Q: What is the target here?
A: It is an antibiotic biosynthesis monooxygenase from Roseobacteraceae, perhaps only one domain of it. The binder is a nanobody. Both are numbered sequentially along the chains shown, so the nanobody numbers follow no antibody scheme. All structures and binding effects discussed here are computed predictions, not laboratory measurements.

Q: Here are the sequences, and then a question: where does the starting binder sit?
Target: MQDTTQNHVMETVLFKLKDGVTTDAFLKAAEASVTYVENCSGFISRRLSGAAGTQWVETIEWASLADAEAASAGLAAAEGIGDFLAAVDETSVAMHHTQVQLSLR
Starting binder: QVQLQESGGGLVQAGGSLRLSCAASGSTAYIFSMGWYRQAPGKQRELVAVIRFSRPEYADSVKGRFTISRDNAKNTVYLQMDSLRPEDTAVYYCNARSWYEGLHEYWGQGTQVTVSS

Folding the sequences together gives this model.
């Protein structure tokens, strides 16, 4: 039998908001992303942390790298996503995909 | 790696139209920007139009005449160029920006557009 986490990938995205974007405005815009992401194939869990004027970090666990890539490819077409994407300083983005090696409960 | 393949350039009379296409292949999942730049002889390369996610932006000199669109399923961007003028003559370059393994920028080899009077 295979371990259920064998192919799981953590997607880690570090970013900053554009000048003038408040935490409250960003989190309201992020509501569209919640609906999109939770309905993507292979979605397992998500955390988004940060504050205006500082580093933001998003982590998403996916069942596979292919699932993470498919979700990314569809993101721009997600309903209502425009304000969420526009709030991010696109030049600040750093993205990593790492295989889950240890998971504790 | 992203590869960009351009098509649609050519010779056209002033007032005419052309449609440019640029298809992206390879690691395309994290492309967030696609668009077109142009370079006329003796001039610096300049932005023509770009679509970031779903939001188009245009250079002032082409607003109302050029339309950029993107087919996300095909990873293809189009530039519809109407009411062409001799000053639109340039090599047109496709550009893409991606977050795949860092911030990366990719360029096509260019396609010549020549507008005769």
A: In the model it covers a patch made of helix residues (the target's E69, S72, A76, L85 and E90), the loop residue V93, and the strand residues M95 and H97. The patch is largely greasy, with acidic E69 and E90 among its helix residues. The binder reaches it with A29, Y30 and F32 in CDR1, R52, F53 and S54 in CDR2, and W99 in CDR3. R52 makes a salt bridge with the target's E90.

Q: Take W99I, in CDR3. W99 packs on the target's E90 and V93, and its side chain hydrogen-bonds to the backbone of E90. Is this a gain, a loss or neutral for binding?
A: Loss, and a large one, by prediction. The model settles on no reliable pose, so I99's contacts can't be read. A likely reason is that isoleucine has neither tryptophan's broad aromatic surface nor its hydrogen-bonding group. The starting design stays the running best.

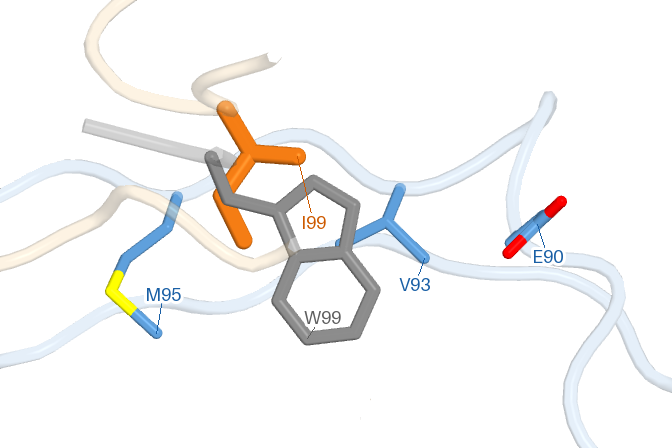
Close-up of W99I, with the old side chain in gray, the new one in orange and the target's E90, V93 and M95 in blue. Each close-up shows one of several predicted models, with close polar atoms joined by dashes; the text goes by what most predictions agree on, which may be fewer bonds.

Q: Next, a double mutant: F53G in CDR2 with L103P in CDR3. F53 packs on the target's A76 and L85, while L103 makes only slight contact with T91. What is the consequence for target engagement?
A: Probably much stronger engagement. G53 keeps only light contact with the target's A76, I81 and L85, and P103 has no lasting contact. CDR1 resettles: A29 leaves the target's E69 and S72 for A73, Y30 leaves E69, and F32 now packs on S72 and L75. Perhaps losing the bulky F53 ring lets CDR1 settle differently, but the two swaps come together and can't be credited separately. Both are carried forward in the new running best.

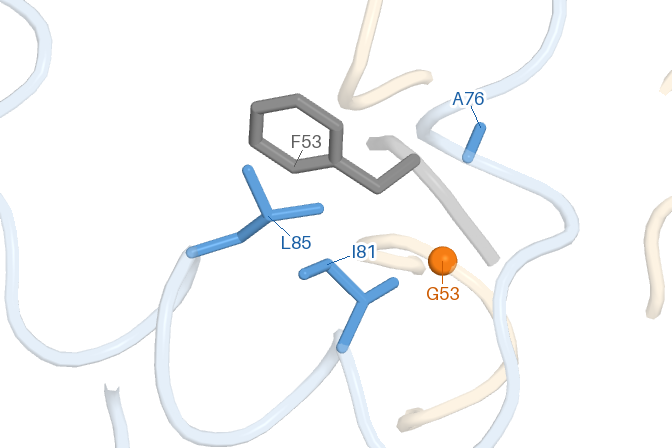
Close-up of F53G near the target's A76, I81 and L85.

Q: Now G53M, at that same CDR2 position. G53 lies lightly against the target's A76, I81 and L85. Does the swap reduce the binder's affinity for the target?
A: Yes, the prediction is a large reduction. No trustworthy pose emerges, so there are no new contacts to interpret. Methionine is far larger than glycine, and the likely trouble is a lack of room for it. The running best is unchanged.

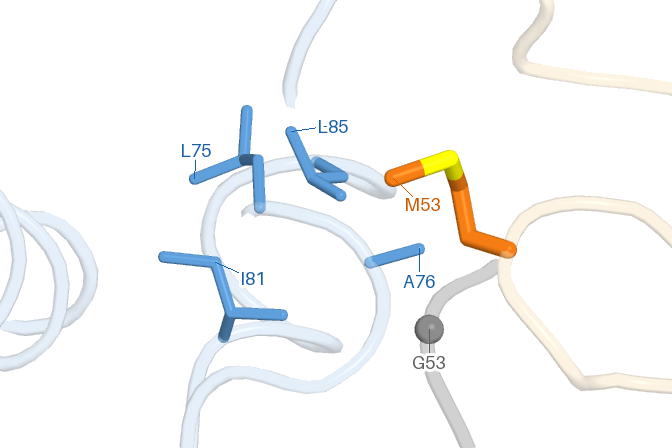
Close-up of G53M near the target's L75, A76, I81 and L85.

Q: Consider F32Y in CDR1 together with G53S in CDR2. F32 packs on the target's S72, L75 and L85; G53 has its light contacts with A76, I81 and L85. Does this pair weaken binding?
A: Yes, heavily, according to the prediction. Again the modelled pose is too uncertain to read. Tyrosine brings a polar hydroxyl to a mostly greasy spot, and serine adds bulk where glycine sat; either could hurt, and this mutant can't say which. The running best stands.

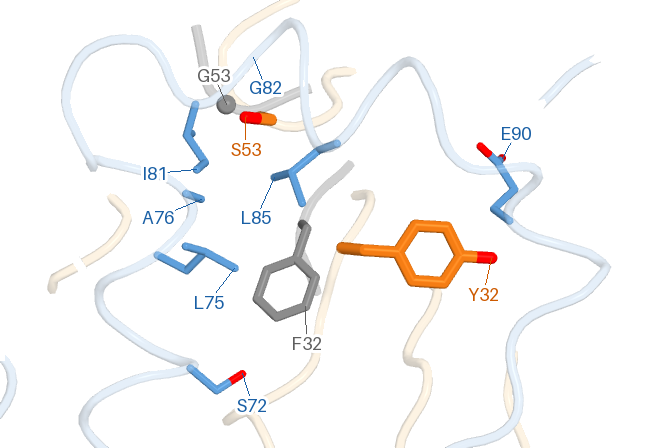
Close-up of F32Y and G53S, with target residues including S72, L75, A76, L85 and E90.

Q: What about H104Q, in CDR3? H104 has no lasting contact with the target. Should this swap go into the affinity-maturation round?
A: No; it is predicted to undermine binding badly. The model finds no dependable pose for the mutant. Since H104 touches nothing steadily beforehand, the contacts don't explain the size of the drop. The running best remains as it was.

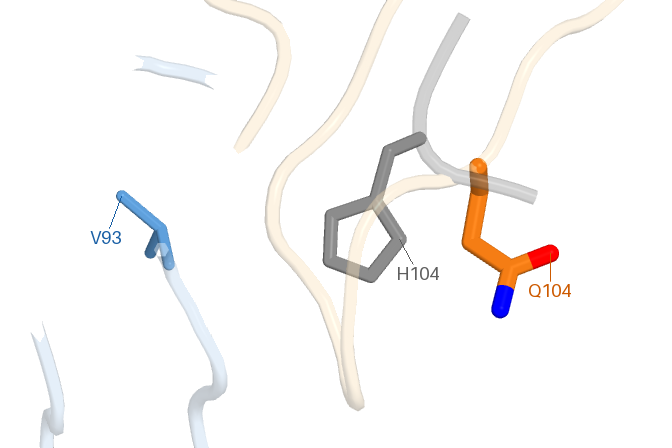
Close-up of H104Q near the target's V93.

Q: Then Y30F in CDR1 with W99Y in CDR3. In the running best, Y30 packs on the target's S72, M95 and H97. W99 packs on V13, L85, V88, V93 and M95, and pairs backbone to backbone with M95. Is this mutant worse at binding than the running best?
A: Yes, much worse by prediction, and without a pose firm enough to describe. Phenylalanine lacks tyrosine's hydroxyl, and tyrosine is smaller than tryptophan, so either swap may cost something. The blame can't be divided, and neither is kept.

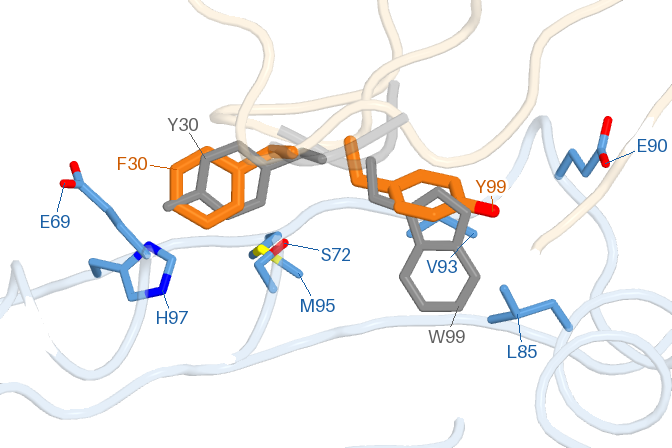
Close-up of Y30F and W99Y, with target residues including S72, L85, V93, M95 and H97.

Q: Next come Y100E and H104Q, both in CDR3. Y100 packs on the target's M95 and H97; H104 has no steady contact. Gain, loss or neutral?
A: A large predicted loss, with the binding pose left unresolved. Glutamate swaps an aromatic ring for a negative charge, which suits packing on M95 poorly. But H104Q alone already brings a large predicted loss in this same background, so Y100E can't be judged from this mutant. The running best holds.

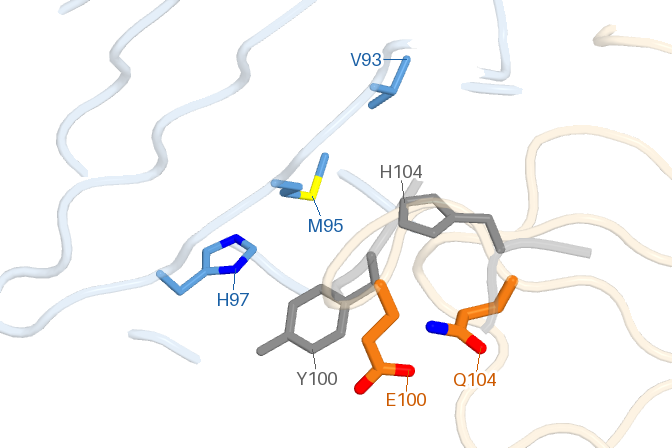
Close-up of Y100E and H104Q near the target's V93, M95 and H97.

Q: And Y100F with E101T, again in CDR3? Y100 packs on the target's M95 and H97, and E101 just grazes M95 and H96. What is the consequence for engagement?
A: Probably much weaker engagement. The model commits to no pose here either. Y100F removes a hydroxyl and E101T removes a negative charge, so polar character is lost at both positions. That may matter, but the pair gives no way to tell which change does. The running best is unchanged.

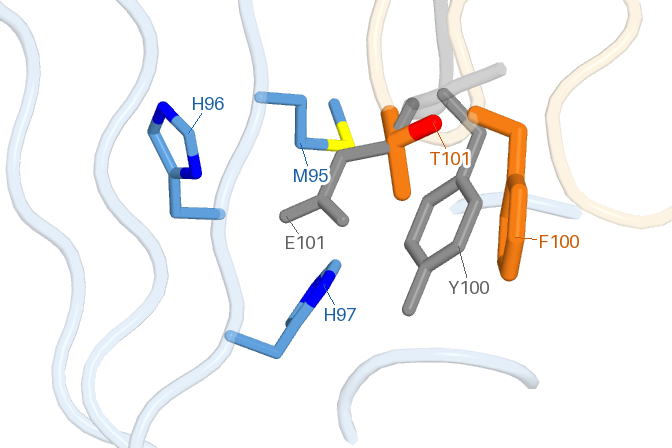
Close-up of Y100F and E101T near the target's M95, H96 and H97.

Q: Now F32I alone, in CDR1. F32 packs on the target's S72, L75 and L85. Does the swap reduce affinity?
A: Yes, a plain reduction is predicted. I32 packs on the target's L85 and E90 but gives up S72 and L75. Elsewhere, the binder's S33 loses its hydrogen bond to E90 and W99 loses its backbone pairing with M95. Y30 gains packing on E69, and R97 gains a salt bridge with E90. The likely reason is that isoleucine, smaller and not aromatic, fills this greasy spot less well. F32 stays.

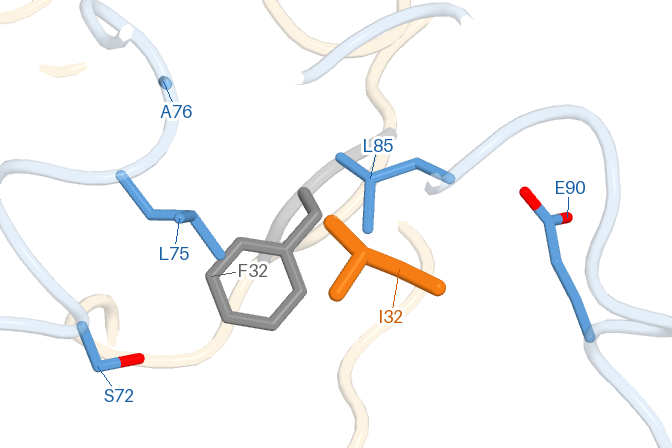
Close-up of F32I near the target's S72, L75, A76, L85 and E90.

Q: Take W99F, in CDR3. W99 packs on the target's V13, L85, V88, V93 and M95, with a backbone pairing to M95. Does this weaken binding?
A: Yes, by a large margin in the prediction. F99 still packs on the target's L85, V93 and M95 but loses V13, V88 and the backbone pairing. In CDR1, F32 moves off S72 and L75 onto E90, and S33 drops its hydrogen bond to E90, while R97 gains a salt bridge there. Phenylalanine is probably too small to cover what tryptophan covers. The running best keeps W99.

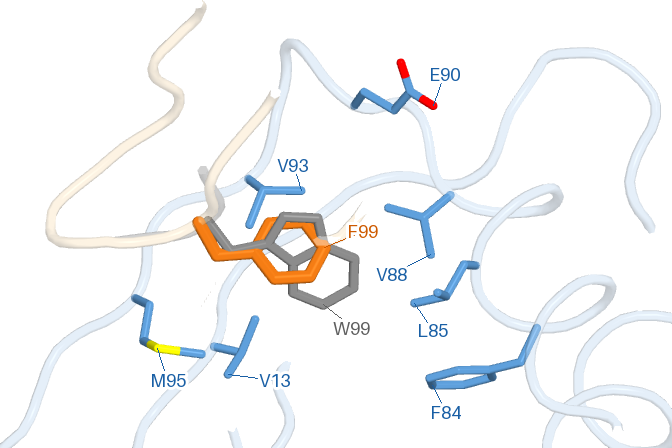
Close-up of W99F, with target residues including V13, L85, V88, V93 and M95.

Q: S54I is in CDR2, where S54 only lightly meets the target's A76. Should it go into the affinity-maturation round?
A: No; it is predicted to undermine binding, though less drastically than W99F. I54 gains a backbone pairing with the target's A76 and packs on A77, and W99 gains a hydrogen bond to E90. In exchange, the binder's R52 loses its packing on L85 and R55 loses A86. The larger side chain may disturb those arginines. The running best stays put.

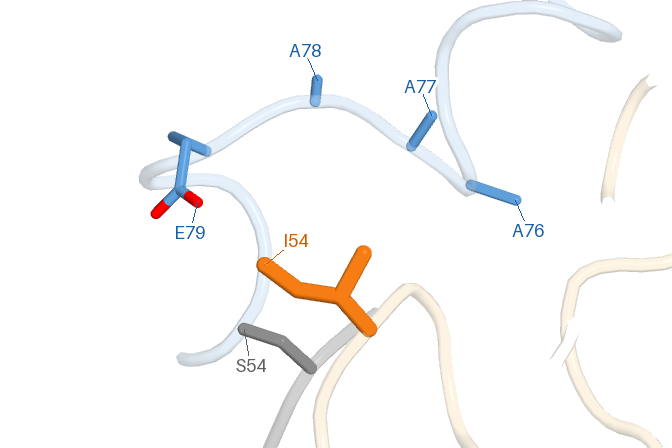
Close-up of S54I near the target's A76, A77, A78 and E79.

Q: Here is G53N, in CDR2, where G53 lightly touches the target's A76, I81 and L85. Is this mutant worse than the running best?
A: Yes, far worse by prediction, with no pose solid enough to interpret. Asparagine is both larger and more polar than glycine, and either property may count against it at this tight, mostly greasy spot. G53 is retained.

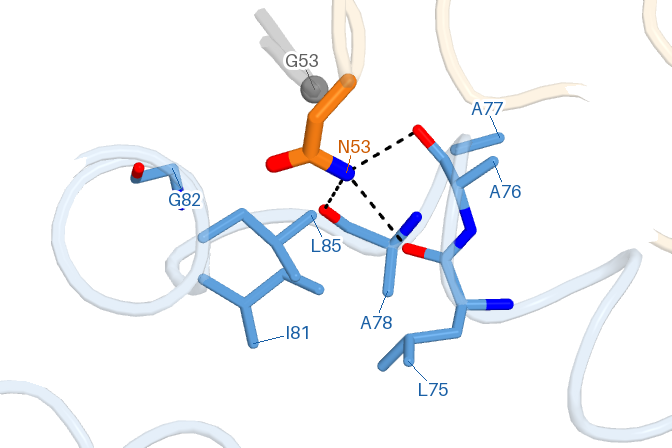
Close-up of G53N, with target residues including L75, A76, A77, I81 and L85.

Q: S33R puts a positive charge in CDR1, where S33 hydrogen-bonds to the target's E90. Gain, loss or neutral?
A: Loss, and a large one in the prediction. R33 does form a salt bridge with the target's E90, A29 and Y30 pack on E69, and Y30 hydrogen-bonds to H97. But the neighboring F32 loses its packing on S72, L75 and L85. The charge suits E90; the likely cost is that so large a side chain displaces F32. The running best keeps S33.

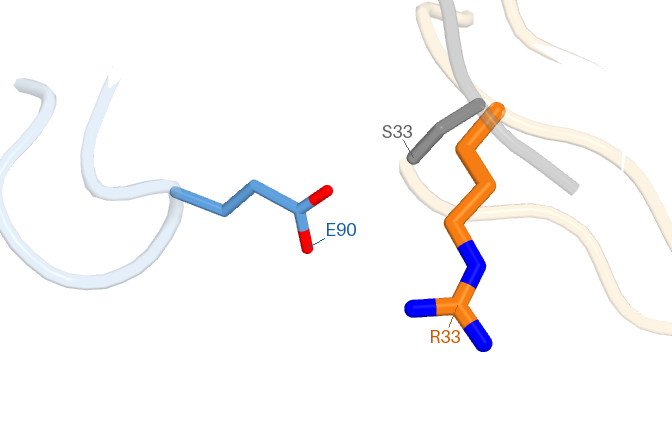
Close-up of S33R near the target's E90.

Q: Next, A29Y in CDR1 with H104L in CDR3. A29 packs on the target's A73, and H104 has no steady contact. What is the consequence for engagement?
A: Probably weaker engagement, by a plain margin. Y29 packs on the target's E69 instead of A73, and L104 still touches nothing steadily. Y30 turns to E11 and the backbone of A68, while F32 loses S72, R52 loses A86 and R55 loses D83. Tyrosine may be too big to sit where alanine does, though H104L could share the blame. Neither swap is carried forward.

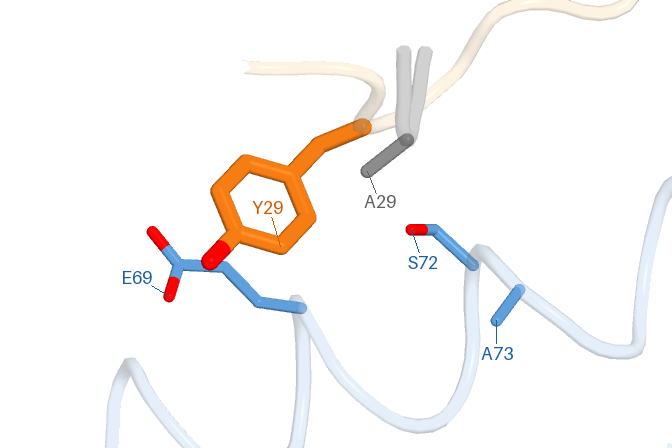
Close-up of A29Y near the target's E69, S72 and A73.

Q: Consider E57D in CDR2. E57 has no steady contact with the target. Does the swap reduce affinity?
A: No, it is predicted to raise it, by a plain margin. D57 doesn't touch the target steadily either, and W99 even loses its packing on M95 and its backbone pairing there. The swap keeps the negative charge on a shorter side chain, but the contacts don't explain the gain. E57D joins F53G and L103P in the new running best.

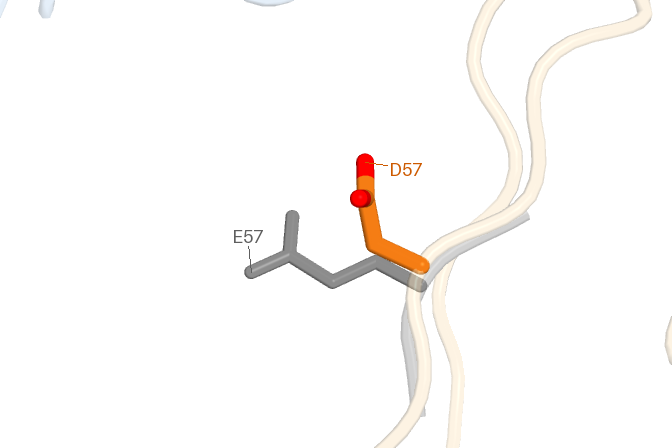
Close-up of E57D, with no target residue close enough to be drawn.

Q: Now H104Q in this new background. Here H104, in CDR3, comes lightly against the target's V93. Does the swap weaken binding?
A: Yes, strongly, by prediction. Q104 has no steady contact. F32 shifts from the target's S72 and L75 to E90, and S33 loses its hydrogen bond to E90, while R97 gains a salt bridge with that residue. Losing a slight touch on V93 hardly accounts for so large a drop, so the cause stays open. H104 remains.

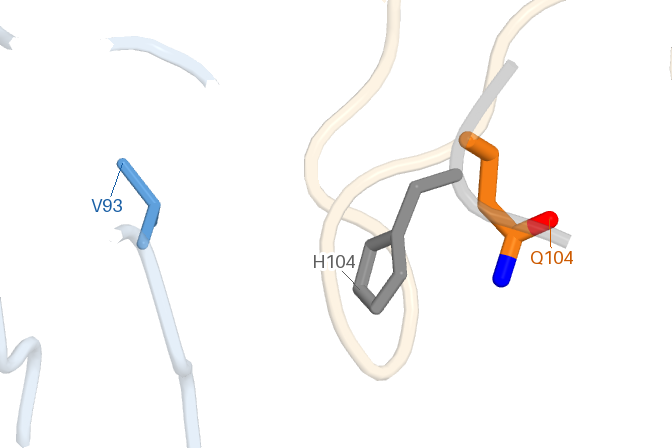
Close-up of H104Q near the target's V93, in the background carrying E57D.

Q: What about G53Y in CDR2 with Y100F in CDR3? G53 lightly touches the target's A76, I81, G82 and L85. Y100 packs on M95 and H97 and hydrogen-bonds to H97. Should the pair go into the affinity-maturation round?
A: No; it seems to undermine binding severely, as predicted. Y53 packs on the target's A76 and L85, and F100 still packs on H97, but the whole pose shifts. A29 moves from A73 to E69 and S72, F32 loses S72 and L75, and Y30 hydrogen-bonds to E11. A bulky ring at 53 probably forces the shift, and F100 can't make the hydroxyl's hydrogen bond, but the two effects aren't separated. The running best is unchanged.

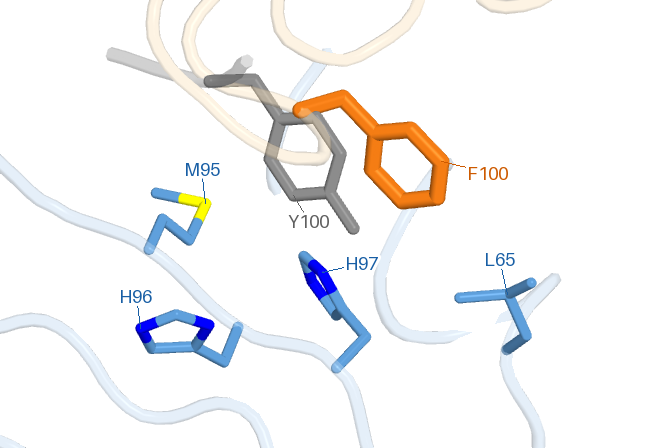
Close-up of Y100F near the target's L65, M95, H96 and H97.

Q: Then R97L, in CDR3. R97 packs on the target's E90. Is this mutant worse than the running best?
A: No, it is predicted to be better, by a plain margin. L97 still packs on the target's E90. W99 regains its backbone pairing with M95, and E101 gains one too, along with packing on H96; Y100 loses its packing on M95. An arginine beside an acidic residue looks ideal on charge alone, so the benefit may come from the loop settling better against the strand. R97L is carried forward in the new running best.

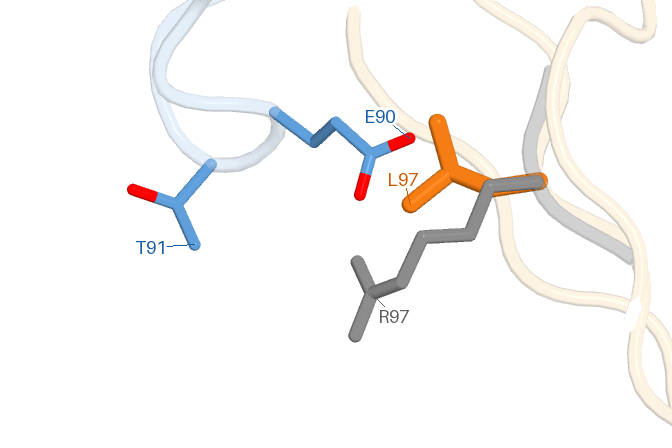
Close-up of R97L near the target's E90 and T91.

Q: Now A29S in CDR1 with W99F in CDR3. A29 packs on the target's A73. W99 packs on V13, L85, V88 and V93 and pairs with M95 through the backbone. Gain, loss or neutral?
A: Loss, a large one by prediction. S29 still packs on the target's A73. F99 keeps V93 and the backbone pairing and adds E90, but it loses V13, L85 and V88. The binder's N72 also loses A77, and P103 loses V93. W99F alone brings a large predicted loss in an earlier background, which fits the smaller ring covering less; what A29S adds is unknown. The running best stands.

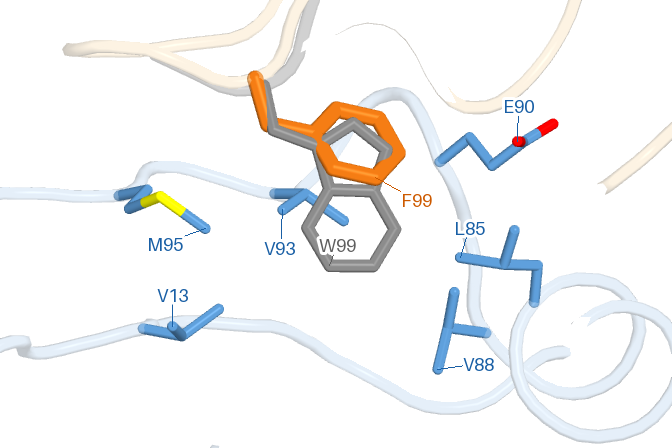
Close-up of W99F, with target residues including V13, L85, V88, V93 and M95.

Q: Which design ends up best overall?
A: The one carrying F53G, E57D, R97L and L103P. It is predicted to bind far better than the start, with a confidently modelled interface.
Best design: QVQLQESGGGLVQAGGSLRLSCAASGSTAYIFSMGWYRQAPGKQRELVAVIRGSRPDYADSVKGRFTISRDNAKNTVYLQMDSLRPEDTAVYYCNALSWYEGPHEYWGQGTQVTVSS

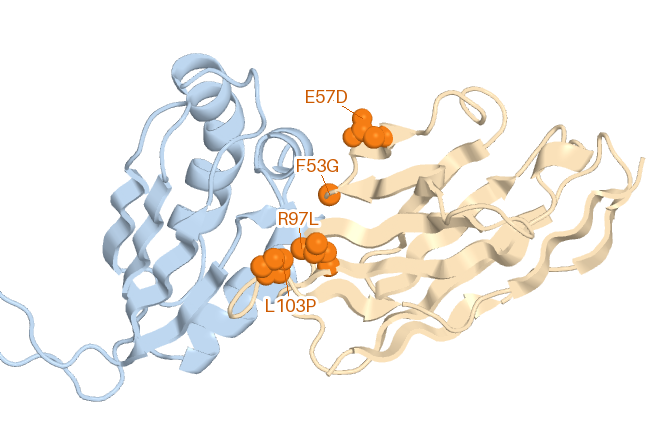
The whole final complex, target in pale blue and binder in pale orange, with the side chains that differ from the start as orange spheres.

Q: So what does this target want from a binder?
A: The predictions favor a large aromatic anchor in CDR3. W99 covers the target's V13, L85, V88 and V93, and isoleucine or phenylalanine there loses heavily; tyrosine also fails, though only tested beside Y30F. In CDR1, F32 suits the greasy ground around S72, L75 and L85. Isoleucine is worse there, and tyrosine is untested alone.

Q: And where should the binder stay small?
A: At 53, above all. Methionine and asparagine each lose heavily on their own, and serine and tyrosine lose in pairs, so glycine looks best. Small residues also look favored at 54 and 33: isoleucine at 54 loses, and arginine at 33 loses despite its salt bridge with the target's E90. At 29, alanine packs neatly on A73, but its replacements were only tried in pairs.

Q: How should charge be handled?
A: With restraint. In the final model, R52 bridges the target's E90 and R55 bridges D83, though R52 also sits near the like-charged K18. Yet leucine beats arginine at 97, so another positive charge near E90 isn't automatically useful.

Q: What else is worth keeping, and what stays uncertain?
A: Keep Y30 and Y100 for the target's M95 and H97 side, and E101 for its backbone pairing with M95, remembering that their swaps were never tested alone. Keep H104, since glutamine there loses heavily in two backgrounds for reasons the contacts don't show. E57D helps just as mysteriously, and L103P can't be separated from F53G. Above all, avoid judging a swap by one new contact: several mutants gain a bond to E90 and are still predicted to bind worse, often as F32 or W99 loses its packing.